# Substitutions in a nanobody directed at YtxJ

A tryptophan set in a loop is the most distinctive residue of the site considered here, on the bacillithiol system protein YtxJ from Bacillales. The binder was a 122-residue nanobody (VHH). All structures and effects on binding described below are a computational model's estimates, and none was measured.

Target sequence: MAQWRELTSLQDWKEVLEQSGDRPVLVFKHSTQCPVSAKAWEESQAYTNGEPRQDVSYVWVKVIEHRDVSNQIAQDLDVRHQSPQAILIKNGQQVWNTSHWHIKQEVLKDVLEQQ

Starting nanobody: QVQLVETGGGLVQPGGSLRLSCTASGYTISDYPSNWVRQAPGKGLEWLSGIEAGGDKTYYVDSVKGRFTISRDNAKNTLYLQMNSLQPDDTAVYFCARHGGPDDPYPDNLYWGQGTQVTVSS

In silico complex, binder last:
């Protein structure tokens, strides 16, 4: 099992981005008012509640409540904002992303096993 | 102004079928992904199905896969949900919803219709 860290500040994001040089980071952008995002969040938690990669940091952000953090993530990674959105980061750069109905437990498993 | 209006709800017996319609105004329905969502009595919102802006790819929650079909008629600016093999657990208010885009005032939310009631009862 693995735990998701909520990002609530720009400083939280800066720390995570810097840490991505040591280990991959999977970012989940969540809209708390959107059923599509709720389903994608369930899928992501099903992955981390199973047998997730333990050498990856799992972080998430509430895109409405912490829009400044969500916008900074898009800017720093040069990834067009979407919600829900999953972004995999290595060495301060996104290496994979997907959004909406494509965020599924099996997709996360496949991409993380190939990294 | 964006408006979505759902129609086609009603009372149906178990095993029956209904076709819901959602007419969009204030935007072109094929420019955005569209969804069907429902809310059963006393429960939260449940996403059911989605269709991409291009229209060729569709998605379903497992509980309705094979029974419900999302489709779209761009000439009528209308989204459809064909619901077959309806069961009492499908009783809910059904909403159509459009995703926000990057240029929308609320890109992280869906735009909602007012809903149409579906009741499955013998």
């Amino acid at each position: 099992m693995a735990q998701w860290r909520e990002l609530t500040s720009l400083q939280d994001w800066k720390e995570v981005l810097e840490q991505s040089g040591d280990r991959p980071v999977l970012v989940f952008k969540h809209s708390t008012q959107c059923p599509v995002s709720a389903k994608a969040w369930e899928e992501s938690q099903a992955y981390t509640n199973g047998e997730p990669r333990q050498d990856v940091s799992y972080v998430w952000v509430k895109v409405i409540e912490h829009r400044d953090v969500s916008n900074q993530i898009a800017q720093d990674l040069d990834v067009r904002h979407q919600s829900p959105q999953a972004i995999l980061i290595k060495n301060g750069q996104q290496v994979w992303n997907t959004s909406h109905w494509h965020i599924k437990q099996e997709v996360l498993k496949d991409v993380l096993e190939q990294q | 102004q964006v408006q979505l209006v759902e129609t086609g709800g009603g009372l149906v017996q178990p095993g029956g079928s209904l076709r819901l319609s959602c007419t969009a105004s204030g935007y072109t329905i094929s420019d955005y992904p569209s969804n069907w969502v429902r809310q059963a009595p006393g429960k939260g919102l449940e996403w059911l199905s989605g269709i991409e802006a291009g229209g060729d790819k569709t998605y379903y929650v497992d509980s309705v896969k094979g029974r419900f079909t999302i489709s779209r008629d761009n000439a009528k600016n209308t989204l459809y949900l064909q619901m077959n093999s309806l069961q009492p657990d499908d009783t809910a208010v059904y909403f159509c919803a459009r995703h926000g885009g990057p240029d929308d005032p609320y890109p992280d939310n869906l735009y909602w219709g007012q809903g149409t009631q579906v009741t499955v009862s013998s």

Residues are numbered sequentially along each chain, not by an antibody scheme. Each mutant carried one substitution in the binder and was compared with the template, meaning the best design up to that point.

## 1. G50Q

G50 lay in CDR2 of the starting nanobody, which had no reliable pose on the target and thus no assignable contacts. The predicted binding call for G50Q was a loss. The mutant could not be placed reliably either, so contacts offered no explanation, and glycine stayed.

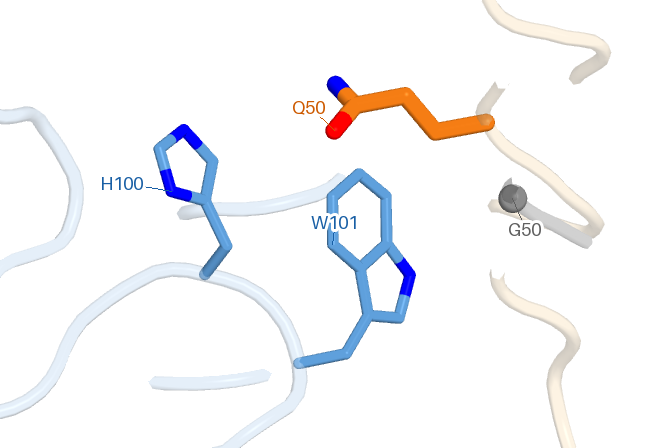
G50Q is shown near target H100 and W101, with the old side chain gray, the new one orange and target residues blue. In every panel, a dashed line is a polar contact in that particular model; only those that persist from model to model count as bonds in the text.

## 2. P102G

P102, in CDR3, likewise had no known partner. The P102G mutant's predicted affinity probably stayed level with the template's. Its pose remained uncertain, and exchanging rigid proline for flexible glycine brought no evident benefit. The template was unchanged.

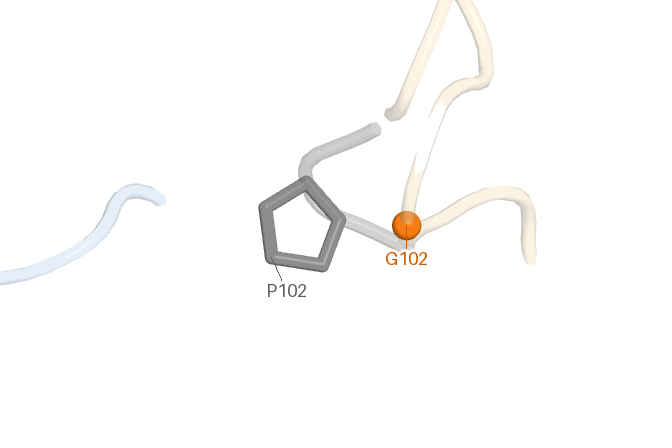
P102G is shown with the old binder laid onto the new pose and no target residue close enough to draw.

## 3. P33L

P33 lay in CDR1, also without assignable contacts. After P33L, the binder likely bound tighter in the model. It now took a definite pose, with L33 resting against target H100 and W101. Leucine reaches farther than proline and presumably offered these rings a better nonpolar surface, although freeing the backbone may also have helped. This mutant became the template.

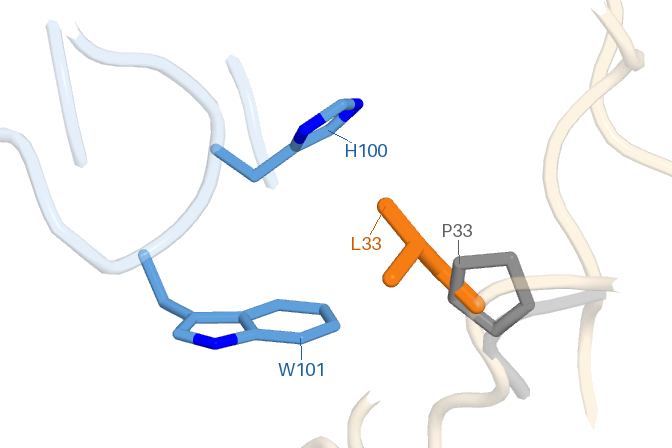
P33L is shown with target H100 and W101.

## 4. L33Y

The template's L33 lay against target H100 and W101. Once L33Y was made, the modelled interaction with the target was preserved. Tyrosine touched the same rings, binder N35 gained a hydrogen bond to target W101, and binder K65 was no longer near the like charge of target K104. The position apparently accepted an aromatic side chain as readily as an aliphatic one. Leucine was kept.

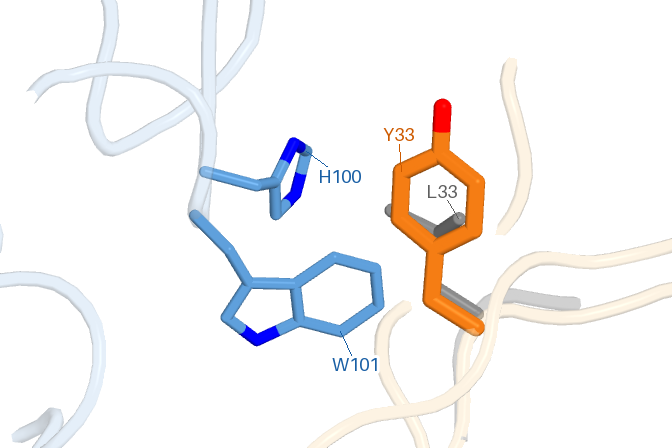
L33Y is shown with target H100 and W101.

## 5. G50I

In the template, G50 only grazed target W101. Seemingly, the G50I mutant's predicted affinity was much lower than the template's. No dependable pose remained. Isoleucine branches close to the backbone and may have crowded the space that glycine left for the tryptophan. The substitution was dropped.

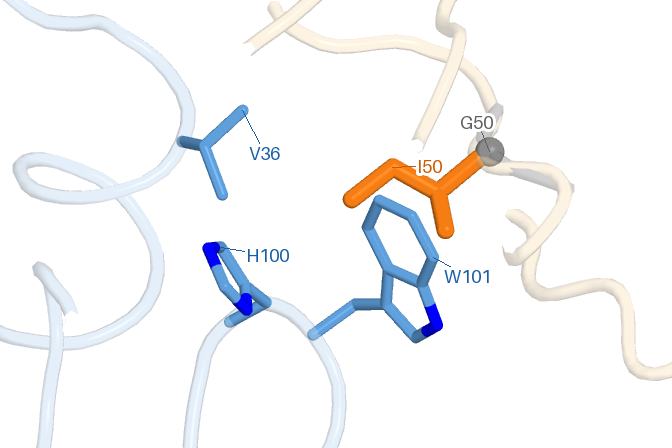
The G50I mutant is laid onto the earlier design's pose, beside target V36, H100 and W101.

## 6. L110Y

L110, in CDR3, rested on target C34. The computed binding call for L110Y was a loss. The mutant's placement became uncertain, leaving no contacts to interpret. One possibility is that a long, rigid ring fitted beside the cysteine less well than leucine, which was retained.

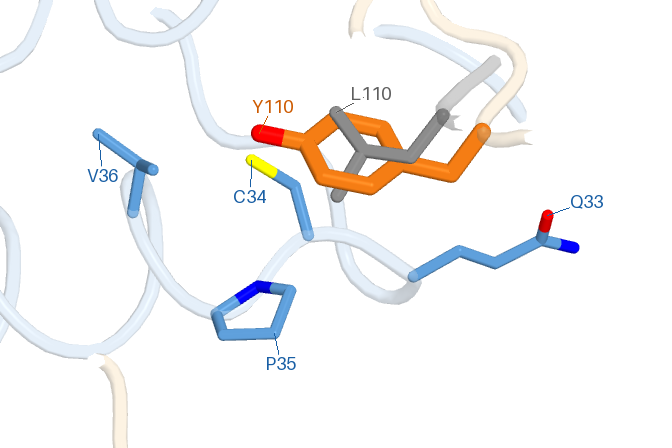
L110Y is shown with target Q33, C34, P35 and V36.

## 7. L33D

Binder L33 covered part of target H100 and W101. The L33D mutant's predicted affinity probably sank below the template's, and the pose was no longer well defined. Aspartate is short, charged and costly to remove from water, so it presumably could not cover the rings as leucine and tyrosine had. Leucine stayed.

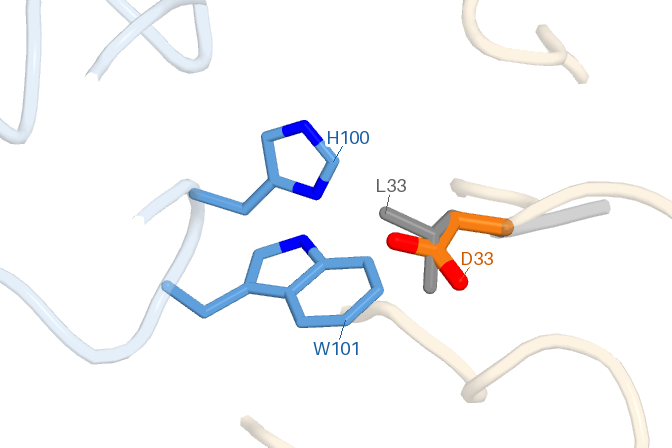
L33D is shown with target H100 and W101.

## 8. Y59H

Y59, in CDR2, leaned on target W101 and H102. After Y59H, the binder likely bound as before in the model. Histidine kept only the W101 contact. Elsewhere, binder N35 formed a hydrogen bond to that tryptophan, binder E52 settled against it, and binder K65 moved clear of target K104. These adjustments may have compensated for the smaller ring. The template kept tyrosine.

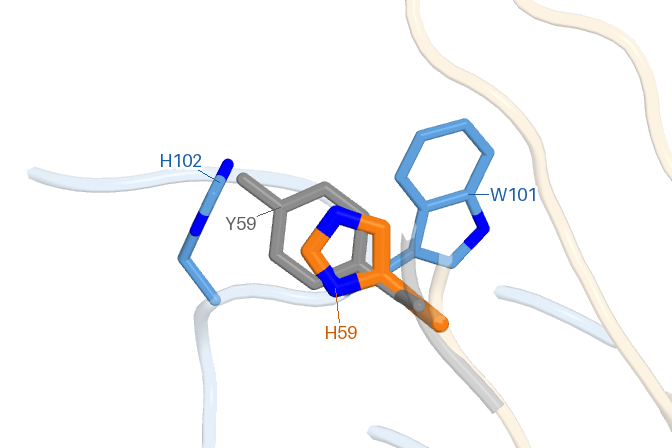
Y59H is shown with target W101 and H102.

## 9. P102E

Binder P102 made only glancing contact with target R80. Once P102E was made, the predicted interaction was preserved at the template's level. Glutamate formed a salt bridge with R80, but such pairs often repay little more than the cost of displacing water from their charges, which may explain the result. The substitution was not carried forward.

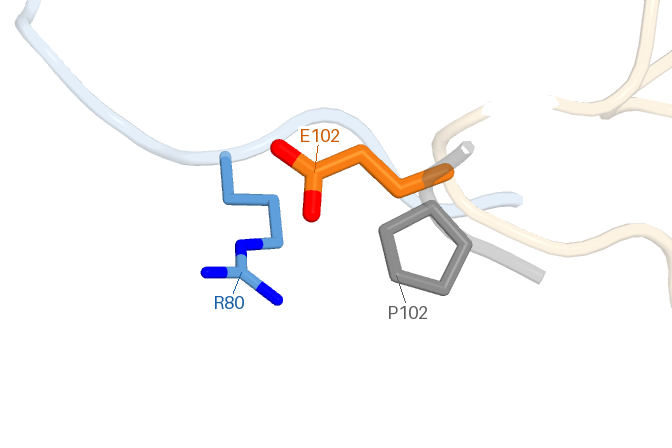
P102E is shown with target R80.

## 10. G50T

Binder G50 lay just within reach of target W101. The G50T mutant's computed affinity seemed far lower than the template's, and the nanobody lost its defined placement. Glutamine, isoleucine and threonine had now all fared worse than glycine despite their differing polarity. This suggested a lack of room, or a backbone shape that favored glycine. The template stood.

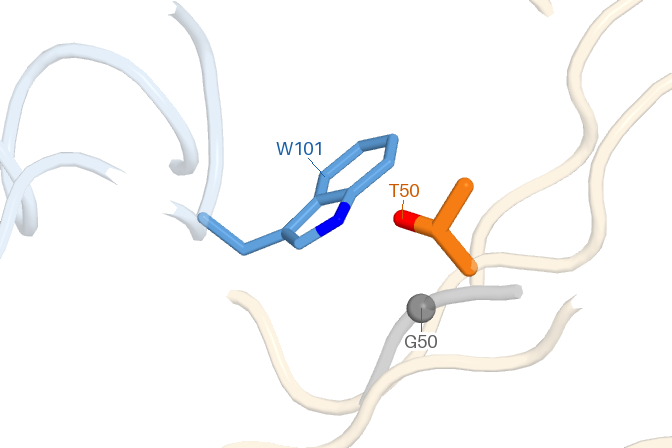
G50T is shown with target W101.

## 11. Y59Q

The ring of binder Y59 contacted target W101 and H102. The predicted binding call for Y59Q was no change. Glutamine lay against target W101 and K104 and formed a hydrogen bond to the lysine, plausibly making up for the lost H102 contact. Tyrosine was retained.

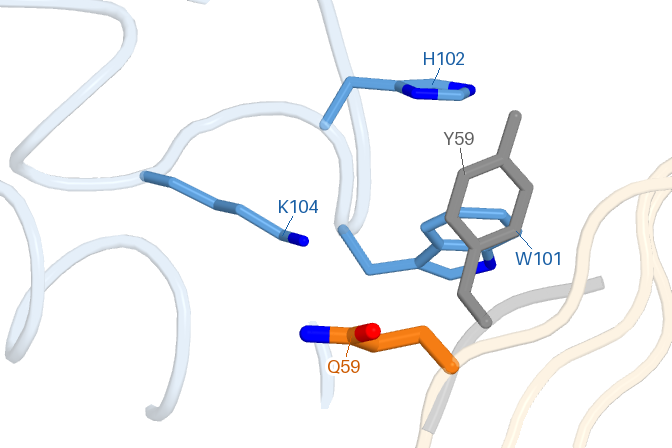
Y59Q is shown with target W101, H102 and K104.

## 12. P102A

Binder P102 lightly brushed target R80. The P102A mutant's modelled affinity probably stayed level with the template's, although alanine sat more snugly against the arginine. With glycine, glutamate and alanine all neutral, this side chain appeared to matter little. Proline remained.

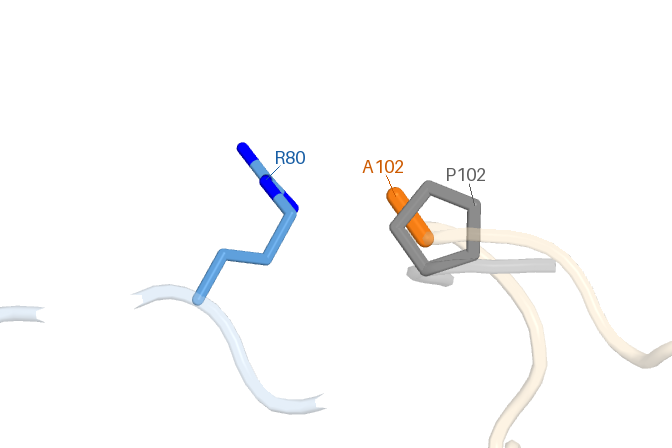
P102A is shown with target R80.

## 13. H99L

H99, in CDR3, sat against target V36 and H100. After H99L, the binder likely bound much tighter in the model. Leucine contacted target C34 and V36. Nearby, binder P102 and D104 gained backbone hydrogen bonds to target R80, and binder L110 reached target Q33.

A nonpolar side chain probably suited the cysteine and valine better than histidine, whose ring nitrogens need hydrogen-bond partners when buried. The change may also have let CDR3 settle differently. This mutant, carrying P33L+H99L, became the template.

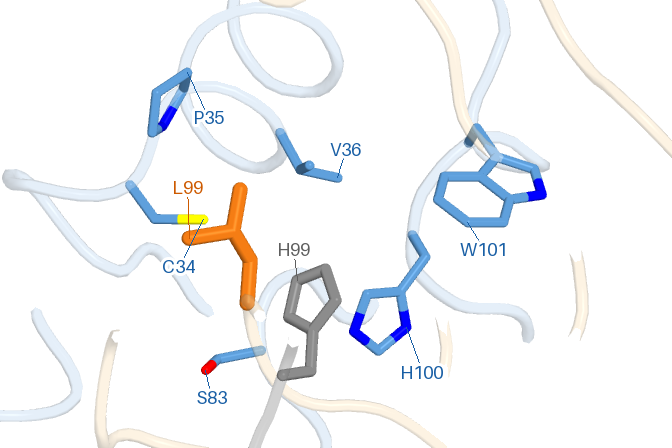
H99L is shown with target C34, P35, V36, S83, H100 and W101.

## 14. L99F

Binder L99 touched target C34 and V36. Once L99F was made, the predicted interaction was severely undermined. Phenylalanine kept those partners and added target H100, while binder W47 met target K39 and binder L110 met target P35. However, the backbone hydrogen bonds to target R80 disappeared, as did the contact of L110 with target Q33.

The larger ring may have pushed CDR3 out of position. Since histidine also did worse than leucine, shape seemed to matter here along with hydrophobicity. Leucine was kept.

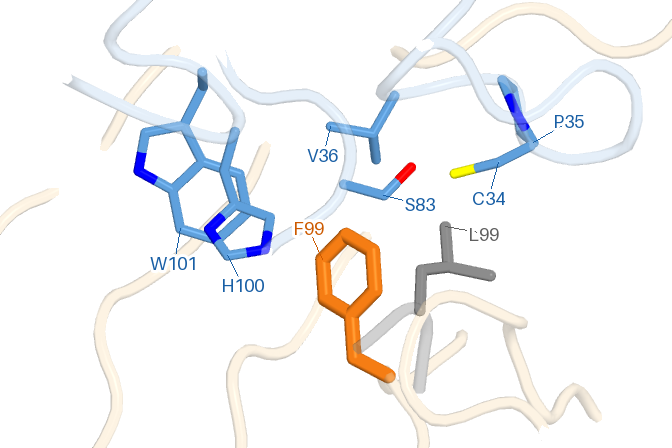
L99F is shown with target C34, P35, V36, S83, H100 and W101.

## 15. D104K

D104, in CDR3, was linked to target R80 by a backbone hydrogen bond. Seemingly, the D104K mutant's expected affinity was far below the template's. Lysine found no steady partner, and the loop's contacts shifted. Binder L99 traded target C34 for H100, binder D108 lost a hydrogen bond to target S83, and binder L110 left target Q33. Binder Y106 gained contact with target R67 and a hydrogen bond to target S70.

Lysine has the same backbone groups as aspartate, so the likelier cause was the reversed charge, which could repel R80 and disturb the loop. Aspartate stayed.

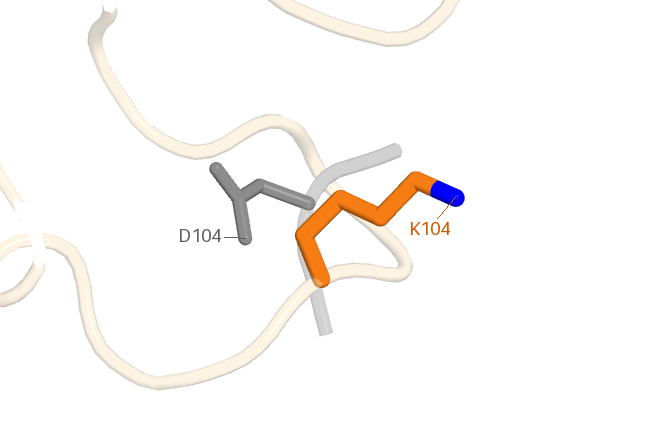
D104K is shown with no target residue close enough to draw.

## 16. N35V

N35, in CDR1, made only faint contact with target V36 and W101. The predicted binding call for N35V was a large gain. Valine pressed against W101, and binder W47 gained contact with target K39. Replacing a polar amide with a compact hydrocarbon probably gave the tryptophan a better neighbor.

The gain came even though binder L99 left target C34 and the backbone hydrogen bonds from binder P102 and D104 to target R80 were lost, so those contacts were apparently dispensable. The template now carried P33L+N35V+H99L.

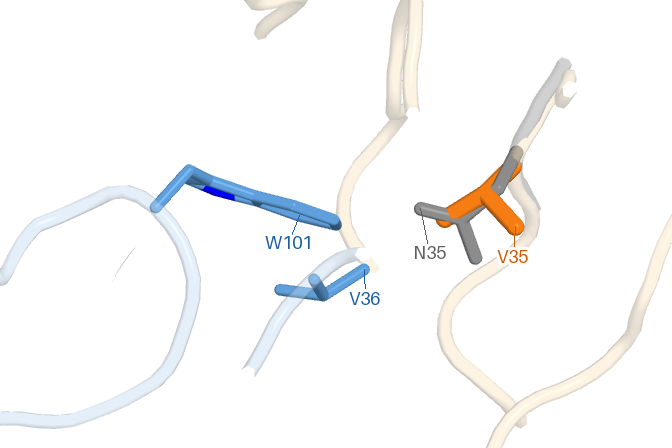
N35V is shown with target V36 and W101.

## 17. I51A

I51, in CDR2, scarcely reached target W101. The I51A mutant's computed affinity probably stayed level with the template's. Alanine was just as marginal a contact. Binder E52 moved against W101, binder K65 approached the like charge of target K104, and binder L99 left target V36. The side chain at 51 seemed to contribute little to the interface, and isoleucine was retained.

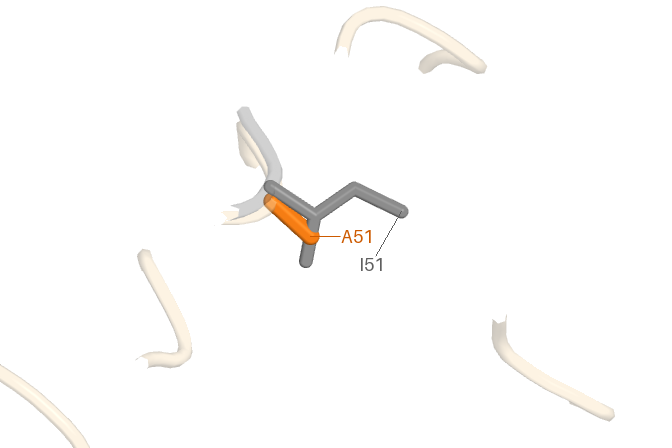
I51A is shown with no target residue near enough to draw.

## 18. Y59F

Binder Y59 still lay against target W101 and H102. After Y59F, the binder likely bound much more loosely in the model, and no trustworthy pose emerged. Phenylalanine lacks only the hydroxyl, and the tolerated histidine and glutamine were both polar, so this position may need a polar group. The inference is tentative, because those mutants came from an earlier template and tyrosine's contacts showed no hydrogen bond to explain the loss. Tyrosine stayed.

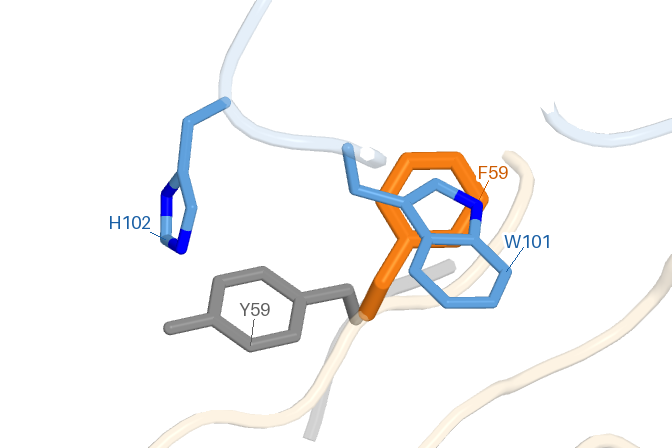
Y59F is shown with target W101 and H102.

## 19. L110M

Binder L110 lay against target C34. Once L110M was made, the modelled interaction was preserved. Methionine touched target C34 and P35, while binder K65 came near the like-charged target K104. A flexible nonpolar chain could apparently fit where tyrosine, in an earlier template, had not. The substitution was not adopted.

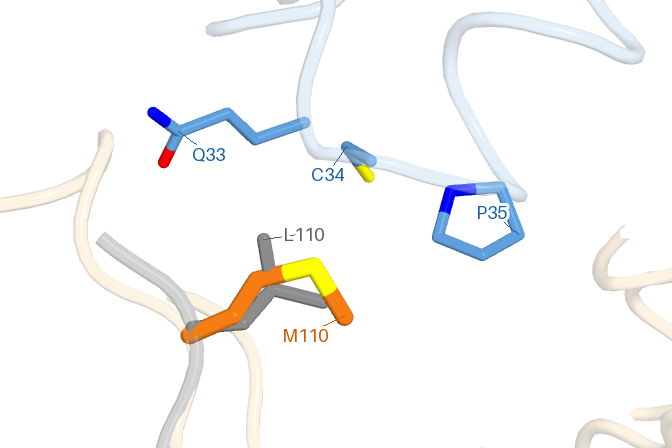
L110M is shown with target Q33, C34 and P35.

## The resulting design

The best design overall was mutant 16, P33L+N35V+H99L. It was predicted to bind far better than the starting nanobody, through a confidently modelled interface.

Final sequence: QVQLVETGGGLVQPGGSLRLSCTASGYTISDYLSVWVRQAPGKGLEWLSGIEAGGDKTYYVDSVKGRFTISRDNAKNTLYLQMNSLQPDDTAVYFCARLGGPDDPYPDNLYWGQGTQVTVSS

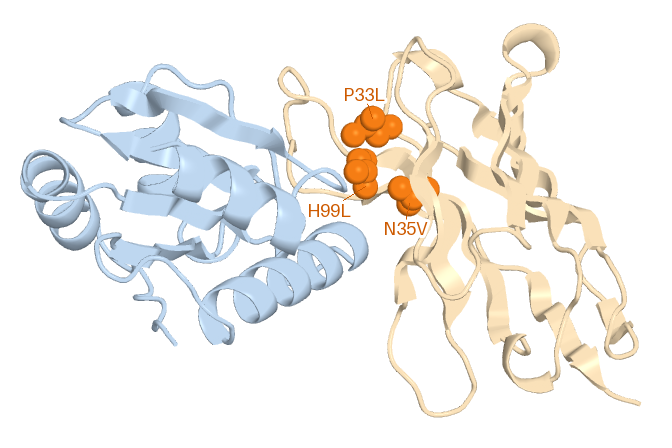
The whole final complex is shown with the target pale blue, the binder pale orange and the side chains that differ from the start as orange spheres.

## What YtxJ wants from a binder

The predictions favored closely fitting nonpolar side chains around target W101, H100 and V36. On the binder, this meant leucine or tyrosine at 33, valine at 35 and leucine at 99, with glycine at 50. Position 59 accepted tyrosine, histidine or glutamine, each able to touch the tryptophan while carrying a polar group. Leucine or methionine at 110 suited target C34, and positions 51 and 102 were indifferent to the substitutions tried.

Other parts of the modelled interface were never varied, so their preferences remained untested. Binder framework residues V37, L45, W47 and W112 gathered around target P35, binder E52 formed a hydrogen bond to target H102, and binder P107 lay against target H81. Binder D108 touched target V63 and I64, formed a salt bridge with target R67 and made hydrogen bonds to target H81 and S83.

In the binder, the predictions argued against proline or aspartate at 33, asparagine at 35, added bulk at 50, phenylalanine at 59, histidine or phenylalanine at 99, lysine in place of aspartate at 104, and tyrosine at 110. They favored added hydrophobicity only where size and shape also appeared to fit.